# Antibody mutations against the charged and aromatic surface of ClpS

A protein surface that mixes acids, bases and aromatic rings poses an awkward chemical problem. A binder must cover the nonpolar groups while replacing the water stripped from the polar ones, and a charge that complements one residue may repel its neighbour. The site examined here, on the bacterial ATP-dependent Clp protease adapter protein ClpS, was of this kind, and the binder was an antibody Fv. All structures and binding effects were model predictions, and experiments might show otherwise.

Target sequence: MAESPTPVATPLTTETPSTSAGDGLEARVIVYNCDCHTYQQVIGLFCECIPGMTASRAFELAWKIDHHGEAVVFTGAWKQAEEIAGKLGNGGLRVAIQ

Starting design: VH: EVQLQQSGPELVQPGASVKISCKTSGYFLEYMEIHWVKQSHGKSLEWIGGIDALDGDTSYKQSFKDKATLTVDKSSSTAYMELNSLTSEDSAVYYCATLEFYYWGQGTLVTVSA VL: DILLTQSPAILSVSPGERVSFSCRASQSVGNSLHWFQQRINGSPRLLIEYASTLQSGIPSRFSGSGSGTDFTLTINSVESEDIADYYCQQDHYTPSTFGSGTKLEIK

Here is the predicted structure of the unmutated complex.
Amino acid sequence: MAESPTPVATPLTTETPSTSAGDGLEARVIVYNCDCHTYQQVIGLFCECIPGMTASRAFELAWKIDHHGEAVVFTGAWKQAEEIAGKLGNGGLRVAIQ
Amino acid sequence: EVQLQQSGPELVQPGASVKISCKTSGYFLEYMEIHWVKQSHGKSLEWIGGIDALDGDTSYKQSFKDKATLTVDKSSSTAYMELNSLTSEDSAVYYCATLEFYYWGQGTLVTVSA
Amino acid sequence: DILLTQSPAILSVSPGERVSFSCRASQSVGNSLHWFQQRINGSPRLLIEYASTLQSGIPSRFSGSGSGTDFTLTINSVESEDIADYYCQQDHYTPSTFGSGTKLEIK
């Protein structure tokens, strides 16, 4: 079975939690640029999937992703980060948890 | 390229008000969250408040609620901070910043003369 | 308000040495701790976001670690251009607050 999401050349799931950053009780959800979504699609996904997200903050994050290649879109508990990353990944975004 | 260009230095008397501008370019202002930061000479940075340009929502550090007023003018792509009732303790460099403090203005020196 | 205590106030090192900057929060801020550089007469420059995420355009000799209340910024091999003041900032709680700063001097 070929396993290659459009923006990622590795396994079909989000990247596993890393032990390298922080102390392991807090996670960061990172979204990478893939040129596969419009700003409106990304803003919509961020507002739907990330608690407390506003349209202006979502736009700022989308802009950072587009111009800097990535942005941290959520930080918090690992369980919540996994849920958010899953929802964003289901929307087709390239997502990692660290 | 996002740029934040602040108005020039101000020399003002105690009791006066000053309005500092922060003109944005290279980004859509209506989607910015603009933050303002004070830095007194030889001291650390102090967050004053922020404004969401989309809906005009503001938040302020409690100590600045009666000192600072944040506004935006979308038509000129400019954010403003007004400081009122100035005293010598208000003498500082004031910065605007956006995109979660990734972009900063060059700073505006305010000097309140005795 | 969250107090961020940076230590030491001054670090004085030789070029090529490894240095570490400490930032301690009065209560947990999770990963919402960011590091800034400010050169003389310059605006603050974001180095590290969310404790450990290196920002675009920042040299790889900079790194960050920590979570909760204890955070560290590290420069693996100090260069003369790194002479600056360094600040930590938290934005987990409103108001956002900055640390007292650490001045880096090069011998």

Residues were numbered sequentially along each chain rather than by an antibody convention. Antibody residues are marked VH or VL, and all others belong to the target.

In the starting model, VH lay against a helical stretch of the target that included F59, E60, W63 and H68. VL reached the strand residues E26, R28, V72 and T75, and its framework residue VL E49 formed a salt bridge with target K64. Each mutant was built on the best design so far and compared with it.

## VH F28→Y and VL S52→K

Combining VH F28→Y with VL S52→K left the predicted likelihood of binding about the same. In CDR-H1, the phenylalanine had packed against target F59, which the tyrosine only grazed. In CDR-L2, the serine's hydrogen bond to target R28 gave way to a lysine salt bridge with target D23, although this also brought a positive charge near R28. The pose shifted, and gains may have offset losses. Neither mutation was kept.

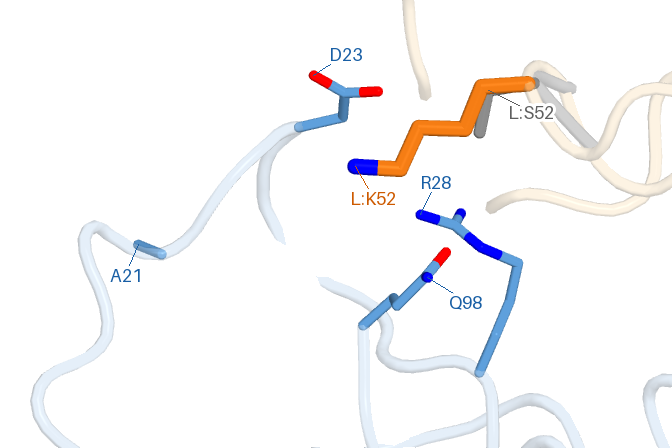
VL S52→K is shown with target D23 and R28, with the old side chain in gray, the new one in orange and target residues in blue, as in all the close-ups. In every panel, a dashed line is a polar contact in that particular model; the description keeps to bonds found in a majority of the models.

## VH M32→E and VH Y102→F

The mutant carrying VH M32→E and VH Y102→F was far less likely to bind, by the model. The CDR-H1 methionine had lain at the edge of target E60, and the CDR-H3 tyrosine had packed against target H68. The mutant could not be placed reliably, so its contacts were unknown. Repulsion between the new glutamate and E60 was plausible, but the pair did not isolate it. Both mutations were discarded.

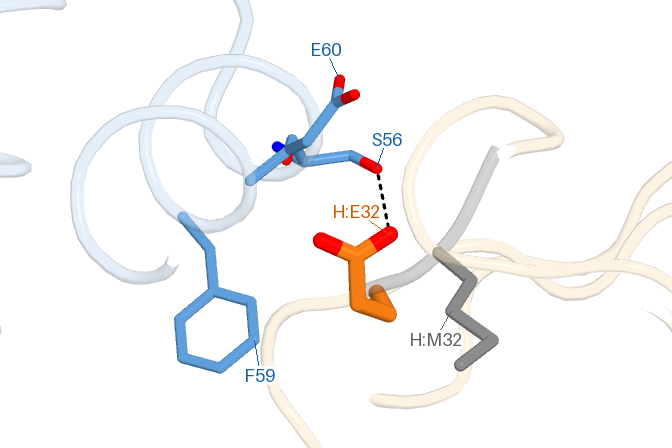
VH M32→E is shown with target S56, F59 and E60.

## VH M32→F and VH Y102→D

With VH M32→F and VH Y102→D, the model judged binding far less likely. Again no dependable pose emerged. A rigid phenyl ring may have fitted poorly where the flexible methionine had sat, while aspartate removed the ring that had rested on target H68. The starting design was retained.

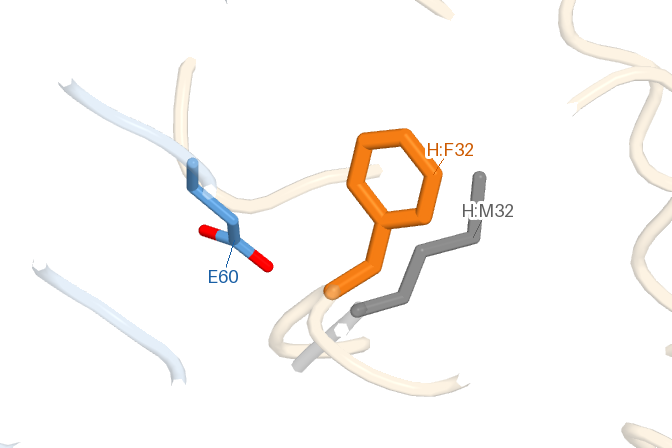
VH M32→F is shown beside target E60.

## VH Y31→E and VH L54→E

Introducing VH Y31→E and VH L54→E lowered the predicted chance of binding. The CDR-H1 tyrosine had packed on target F59, whereas the CDR-H2 leucine had only brushed target A55 and S56. The mutant's position was uncertain, but glutamates would be expected to pay a desolvation cost against these uncharged residues. The pair was dropped.

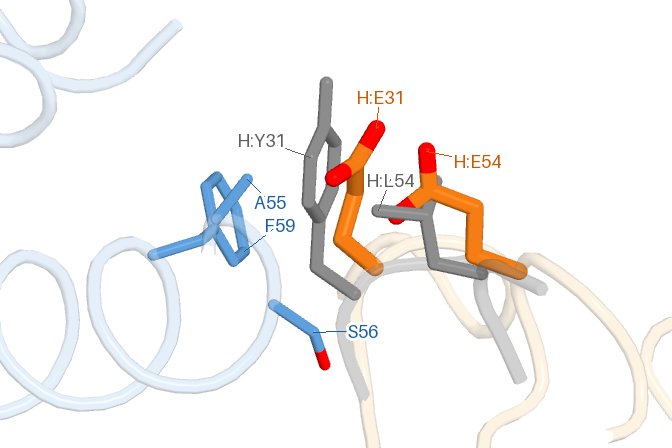
VH Y31→E and VH L54→E are shown with target A55, S56 and F59.

## VL N31→L and VL H92→R

VL N31→L together with VL H92→R made the antibody more likely to bind, by the model. The CDR-L1 asparagine had packed on target E26 and hydrogen-bonded to its backbone. Leucine bonded to E26 through its own backbone and spread its packing over target E26, A27, R28 and T75. In CDR-L3, the histidine had made no lasting contact, but the longer, cationic arginine formed a salt bridge with E26.

Wider nonpolar coverage and charge pairing could each have helped. Both mutations entered the best design so far.

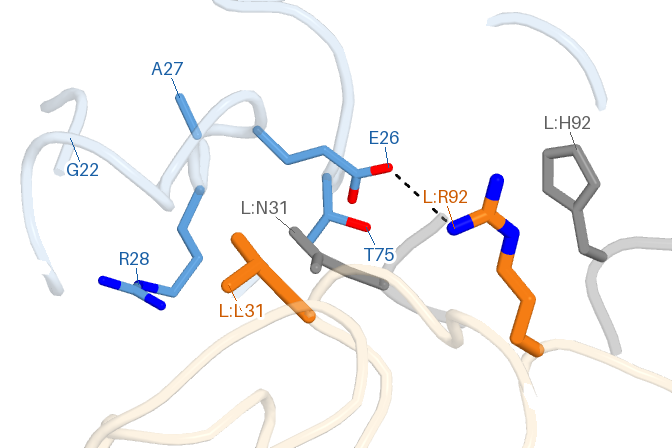
VL N31→L and VL H92→R are shown with target E26, A27, R28 and T75.

## VH L99→P and VL T53→I

The model found little difference in the likelihood of binding after VH L99→P and VL T53→I. In CDR-H3, proline retained the leucine's contact with target E60 but lost target W63. In CDR-L2, isoleucine packed on target R28, whereas threonine had packed on target V72. Elsewhere, VH M32 gained packing against target F59, E60 and W63, and VL S56 left target H68. Packing appeared to have been redistributed without net benefit, and neither mutation was adopted.

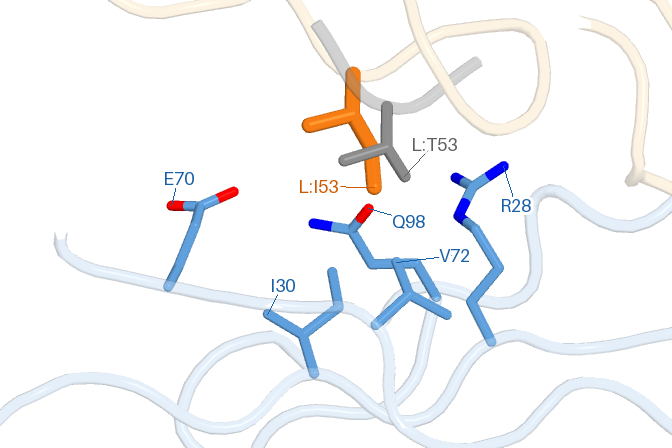
VL T53→I is shown with target R28, I30 and V72.

## VH D52→I and VL Y50→D

Binding became less likely in the model with VH D52→I and VL Y50→D. The CDR-H2 aspartate had hydrogen-bonded to target S56, against which isoleucine could only pack. The CDR-L2 tyrosine had covered target R28, V72 and T75, bonded to R28 through its backbone and hydrogen-bonded to target R57.

Aspartate in its place held no stable contact, and the antibody took a different pose. A short acid apparently could not substitute for a broad ring, even near arginines, although the VH mutation may have shared the cost. Both were rejected.

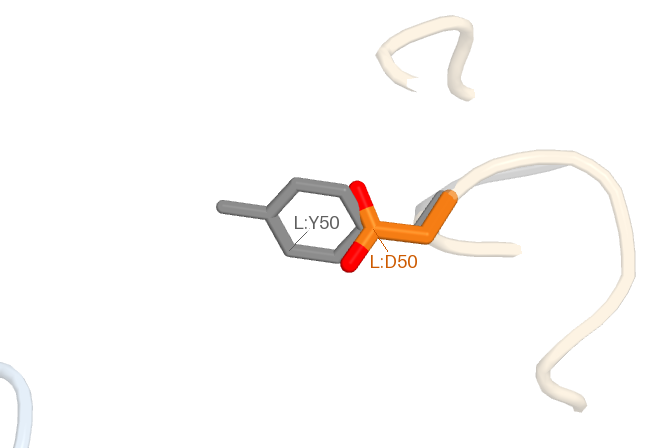
VL Y50→D is shown with the old binder laid onto the new pose, with no target residue close enough to be drawn.

## VL Y50→F and VL S56→G

The CDR-L2 pair VL Y50→F and VL S56→G was less likely to bind, according to the model. Phenylalanine preserved the tyrosine's packing and backbone bond but, lacking a hydroxyl, lost the hydrogen bond to target R57. Glycine gave up the serine's contact with target H68 and may also have loosened the loop. Either loss could have mattered, and the pair was not carried forward.

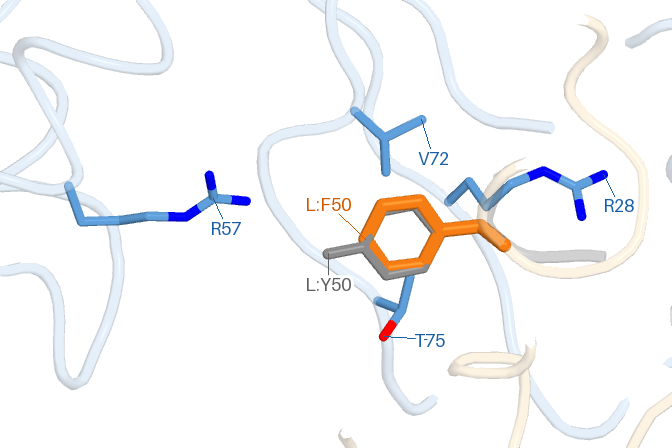
VL Y50→F is shown with target R28, R57, V72 and T75.

## VH G26→R and VL S32→F

For VH G26→R with VL S32→F, the predicted likelihood of binding fell sharply. The CDR-H1 glycine had been in marginal contact with target W63, as had the CDR-L1 serine with target T75. No trustworthy pose was obtained. Large side chains may have crowded these margins, or the loss of glycine may have strained its loop. Both original residues stayed.

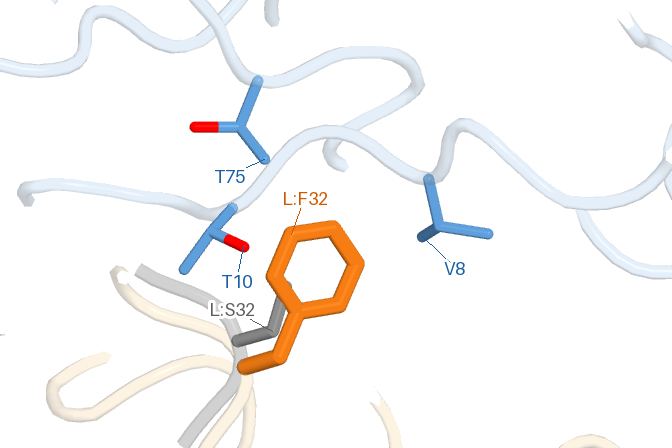
VL S32→F is shown with target V8, T10 and T75.

## VH E100→R

The single mutation VH E100→R was more likely to bind, by the model. This CDR-H3 glutamate had formed a salt bridge with target R57. Arginine still packed against R57, now with like charges close together, while VH Y102 gained packing on target K64 and a hydrogen bond to target H68.

The salt bridge alone would have suggested the opposite outcome. However, target E60 also lay nearby, and had been close to the glutamate in the starting model. Removing an acid from that neighbourhood and seating the loop better may have outweighed the lost ion pair. The mutant became the best design so far.

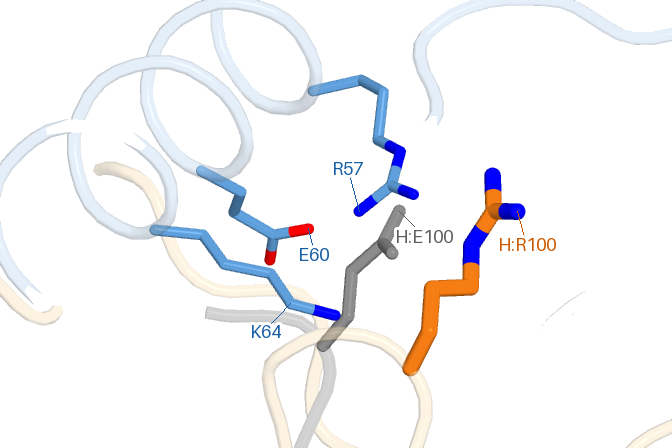
VH E100→R is shown with target R57, E60 and K64.

## VH R100→Y and VL S56→G

Pairing VH R100→Y with VL S56→G reduced the modelled likelihood of binding. Tyrosine packed on target R57 and replaced the like-charge contact with a hydrogen bond, but VH Y102 lost its packing on target K64. Glycine again gave up the contact with target H68. Since both mutants containing VL S56→G had fared worse, the serine was possibly useful, though it was never tested alone. Neither mutation was kept.

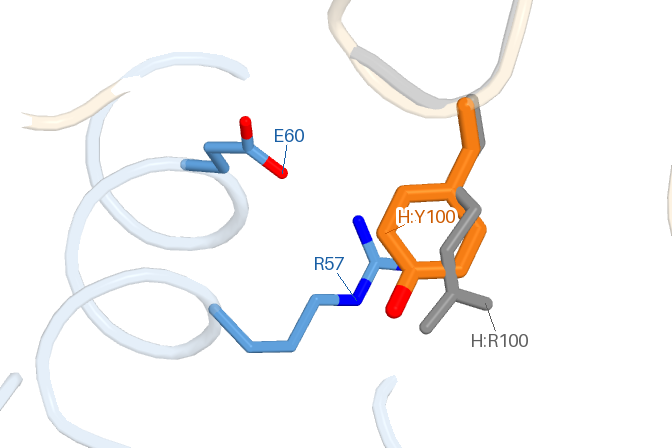
VH R100→Y is shown with target R57 and E60.

## VH R100→D

On its own, VH R100→D made binding less likely in the model. Unlike arginine, aspartate formed salt bridges with target R57 and K64, but it also sat close to the acidic target E60. The pose shifted, VH Y102 lost its K64 packing and its hydrogen bond to target H68, and VL Q55 lost a hydrogen bond to K64.

Both acids had therefore fared worse than arginine here, suggesting that local salt bridges did not repay the cost to the surrounding interface. VH R100 was retained.

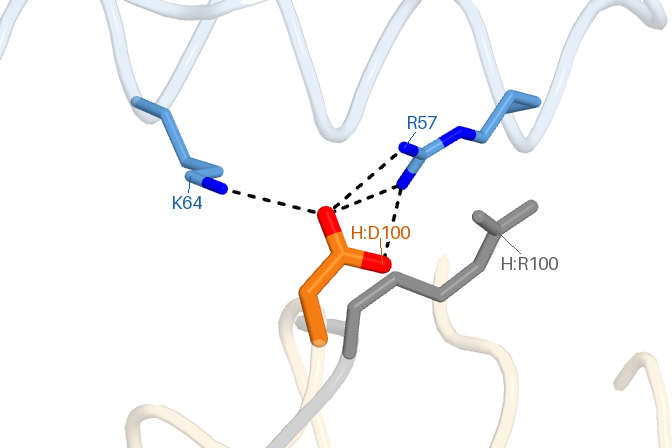
VH R100→D is shown with target R57 and K64.

## VH Y31→W and VL L54→A

After VH Y31→W and VL L54→A, the antibody was about as likely to bind as before, by the model. Tryptophan maintained the tyrosine's packing on target F59 and extended to target A55, with a shift in pose. Neither leucine nor alanine at the CDR-L2 position engaged the target consistently. The larger ring seemed to be tolerated without clear advantage, so the best design so far was unchanged.

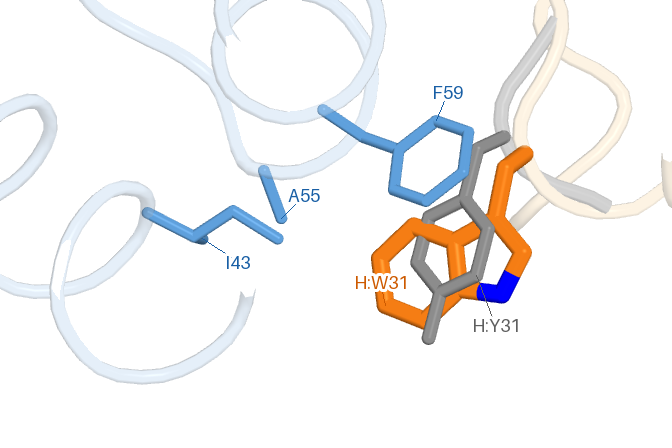
VH Y31→W is shown with target I43, A55 and F59, with the old binder laid onto the new pose.

## VH Y102→F and VL S32→N

The model rated the mutant with VH Y102→F and VL S32→N as more likely to bind. Phenylalanine kept the tyrosine's packing on target K64 and H68 without its hydrogen bond to H68, suggesting that the ring mattered more than the hydroxyl. Asparagine hydrogen-bonded to target T75, which serine had scarcely reached.

Both mutations were carried forward, their separate contributions unresolved. The result also pointed to VH M32→E as the likelier liability in its earlier pairing with VH Y102→F.

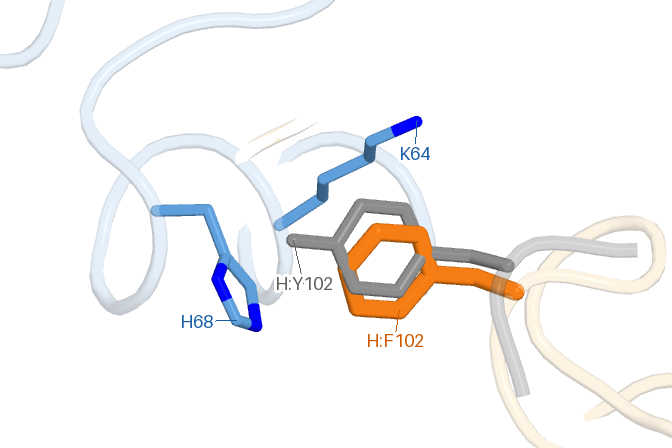
VH Y102→F is shown with target K64 and H68.

## VH G26→N and VL Y50→K

VH G26→N combined with VL Y50→K was far less likely to bind, in the model's estimate. With no reliable pose, the cause could only be inferred. Lysine removed the ring that had covered target R28, V72 and T75 and introduced a positive charge where R28 lay. The glycine near target W63 was also lost, and may have been needed for its backbone flexibility. Both mutations were set aside.

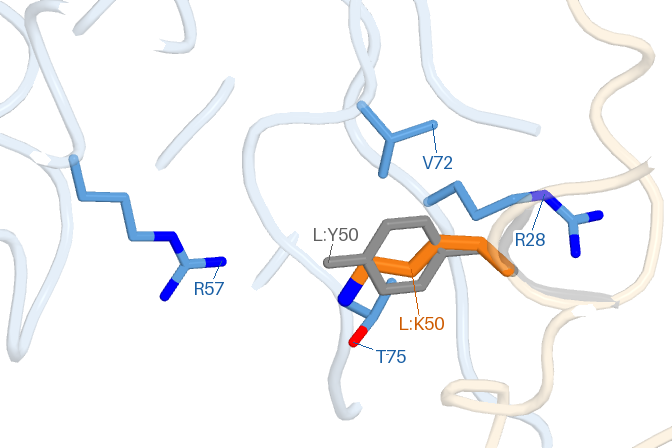
VL Y50→K is shown with target R28, R57, V72 and T75, with the mutant laid onto the earlier design's pose.

## VH E33→N, VL G30→Y and VL T53→L

Together, VH E33→N, VL G30→Y and VL T53→L raised the predicted likelihood of binding. The CDR-H1 glutamate had bonded to target E60 through its backbone while holding a like charge nearby. Asparagine preserved that bond, removed the charge, packed on E60 and added hydrogen bonds to target S56 and E60.

In CDR-L1, tyrosine packed on target E26, which glycine had hardly touched. In CDR-L2, leucine packed on target I30 in place of the threonine's contact with target V72. Relief of repulsion and new packing were both plausible causes, and all three mutations were kept.

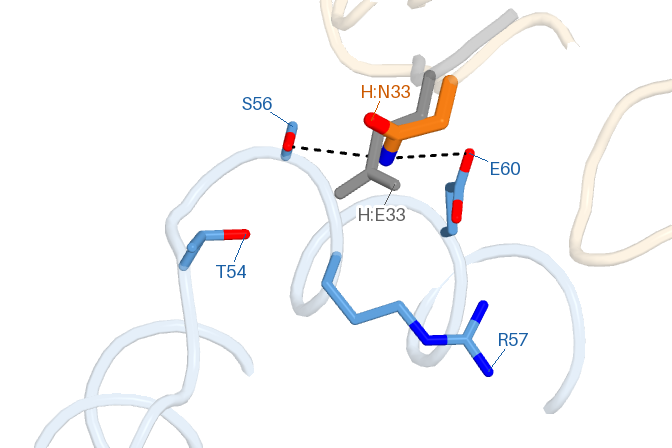
VH E33→N is shown with target S56, R57 and E60.

## The final design

This last mutant was the best overall. It had a confidently predicted interface and was far more likely to bind than the starting design, by the model. It carried VH E33→N, E100→R and Y102→F, together with VL G30→Y, N31→L, S32→N, T53→L and H92→R.

Final design: VH: EVQLQQSGPELVQPGASVKISCKTSGYFLEYMNIHWVKQSHGKSLEWIGGIDALDGDTSYKQSFKDKATLTVDKSSSTAYMELNSLTSEDSAVYYCATLRFFYWGQGTLVTVSA VL: DILLTQSPAILSVSPGERVSFSCRASQSVYLNLHWFQQRINGSPRLLIEYASLLQSGIPSRFSGSGSGTDFTLTINSVESEDIADYYCQQDRYTPSTFGSGTKLEIK

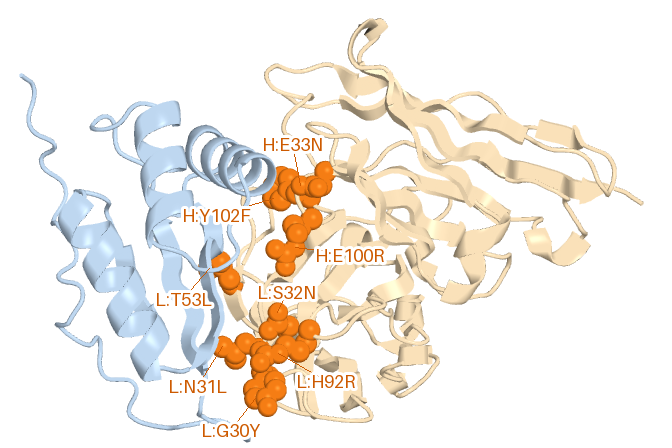
The final complex is shown with the target in pale blue, the binder in pale orange and side chains that differ from the start as orange spheres.

## What the predictions favored at this site

On the target's helical face, the predictions favored aromatic and aliphatic cover. VH F28 and Y31 packed on target F59, VH V2, Y27 and L99 on target W63, and VH F102 on target K64 and H68. Polar partners completed this face: VH D52 and N33 for target S56, VL E49 and Q55 for K64, and VH Y103 and VL S56 for H68. Near target E60, the favored design had a neutral amide at VH 33 and arginine at VH 100, the latter being the only gain traced to a single mutation.

On the strands, the predictions favored tyrosine at VL 50 over target R28, V72 and T75, with leucines at VL 31 and 53 packing around target A27 and I30. Target E26 was met by a ring at VL 30 and a positive charge at VL 92. A small amide at VL 32 was also part of the favored design, although its bond to T75 did not persist in the final model.

The predictions argued against acids near target E60, even when they formed salt bridges. More tentatively, because these mutations came in pairs, they also argued against replacing VH G26, VH M32, VL Y50 or VL S56, exchanging the rings at VH 31 or 102 for acids, and placing a bulky ring at VL 32.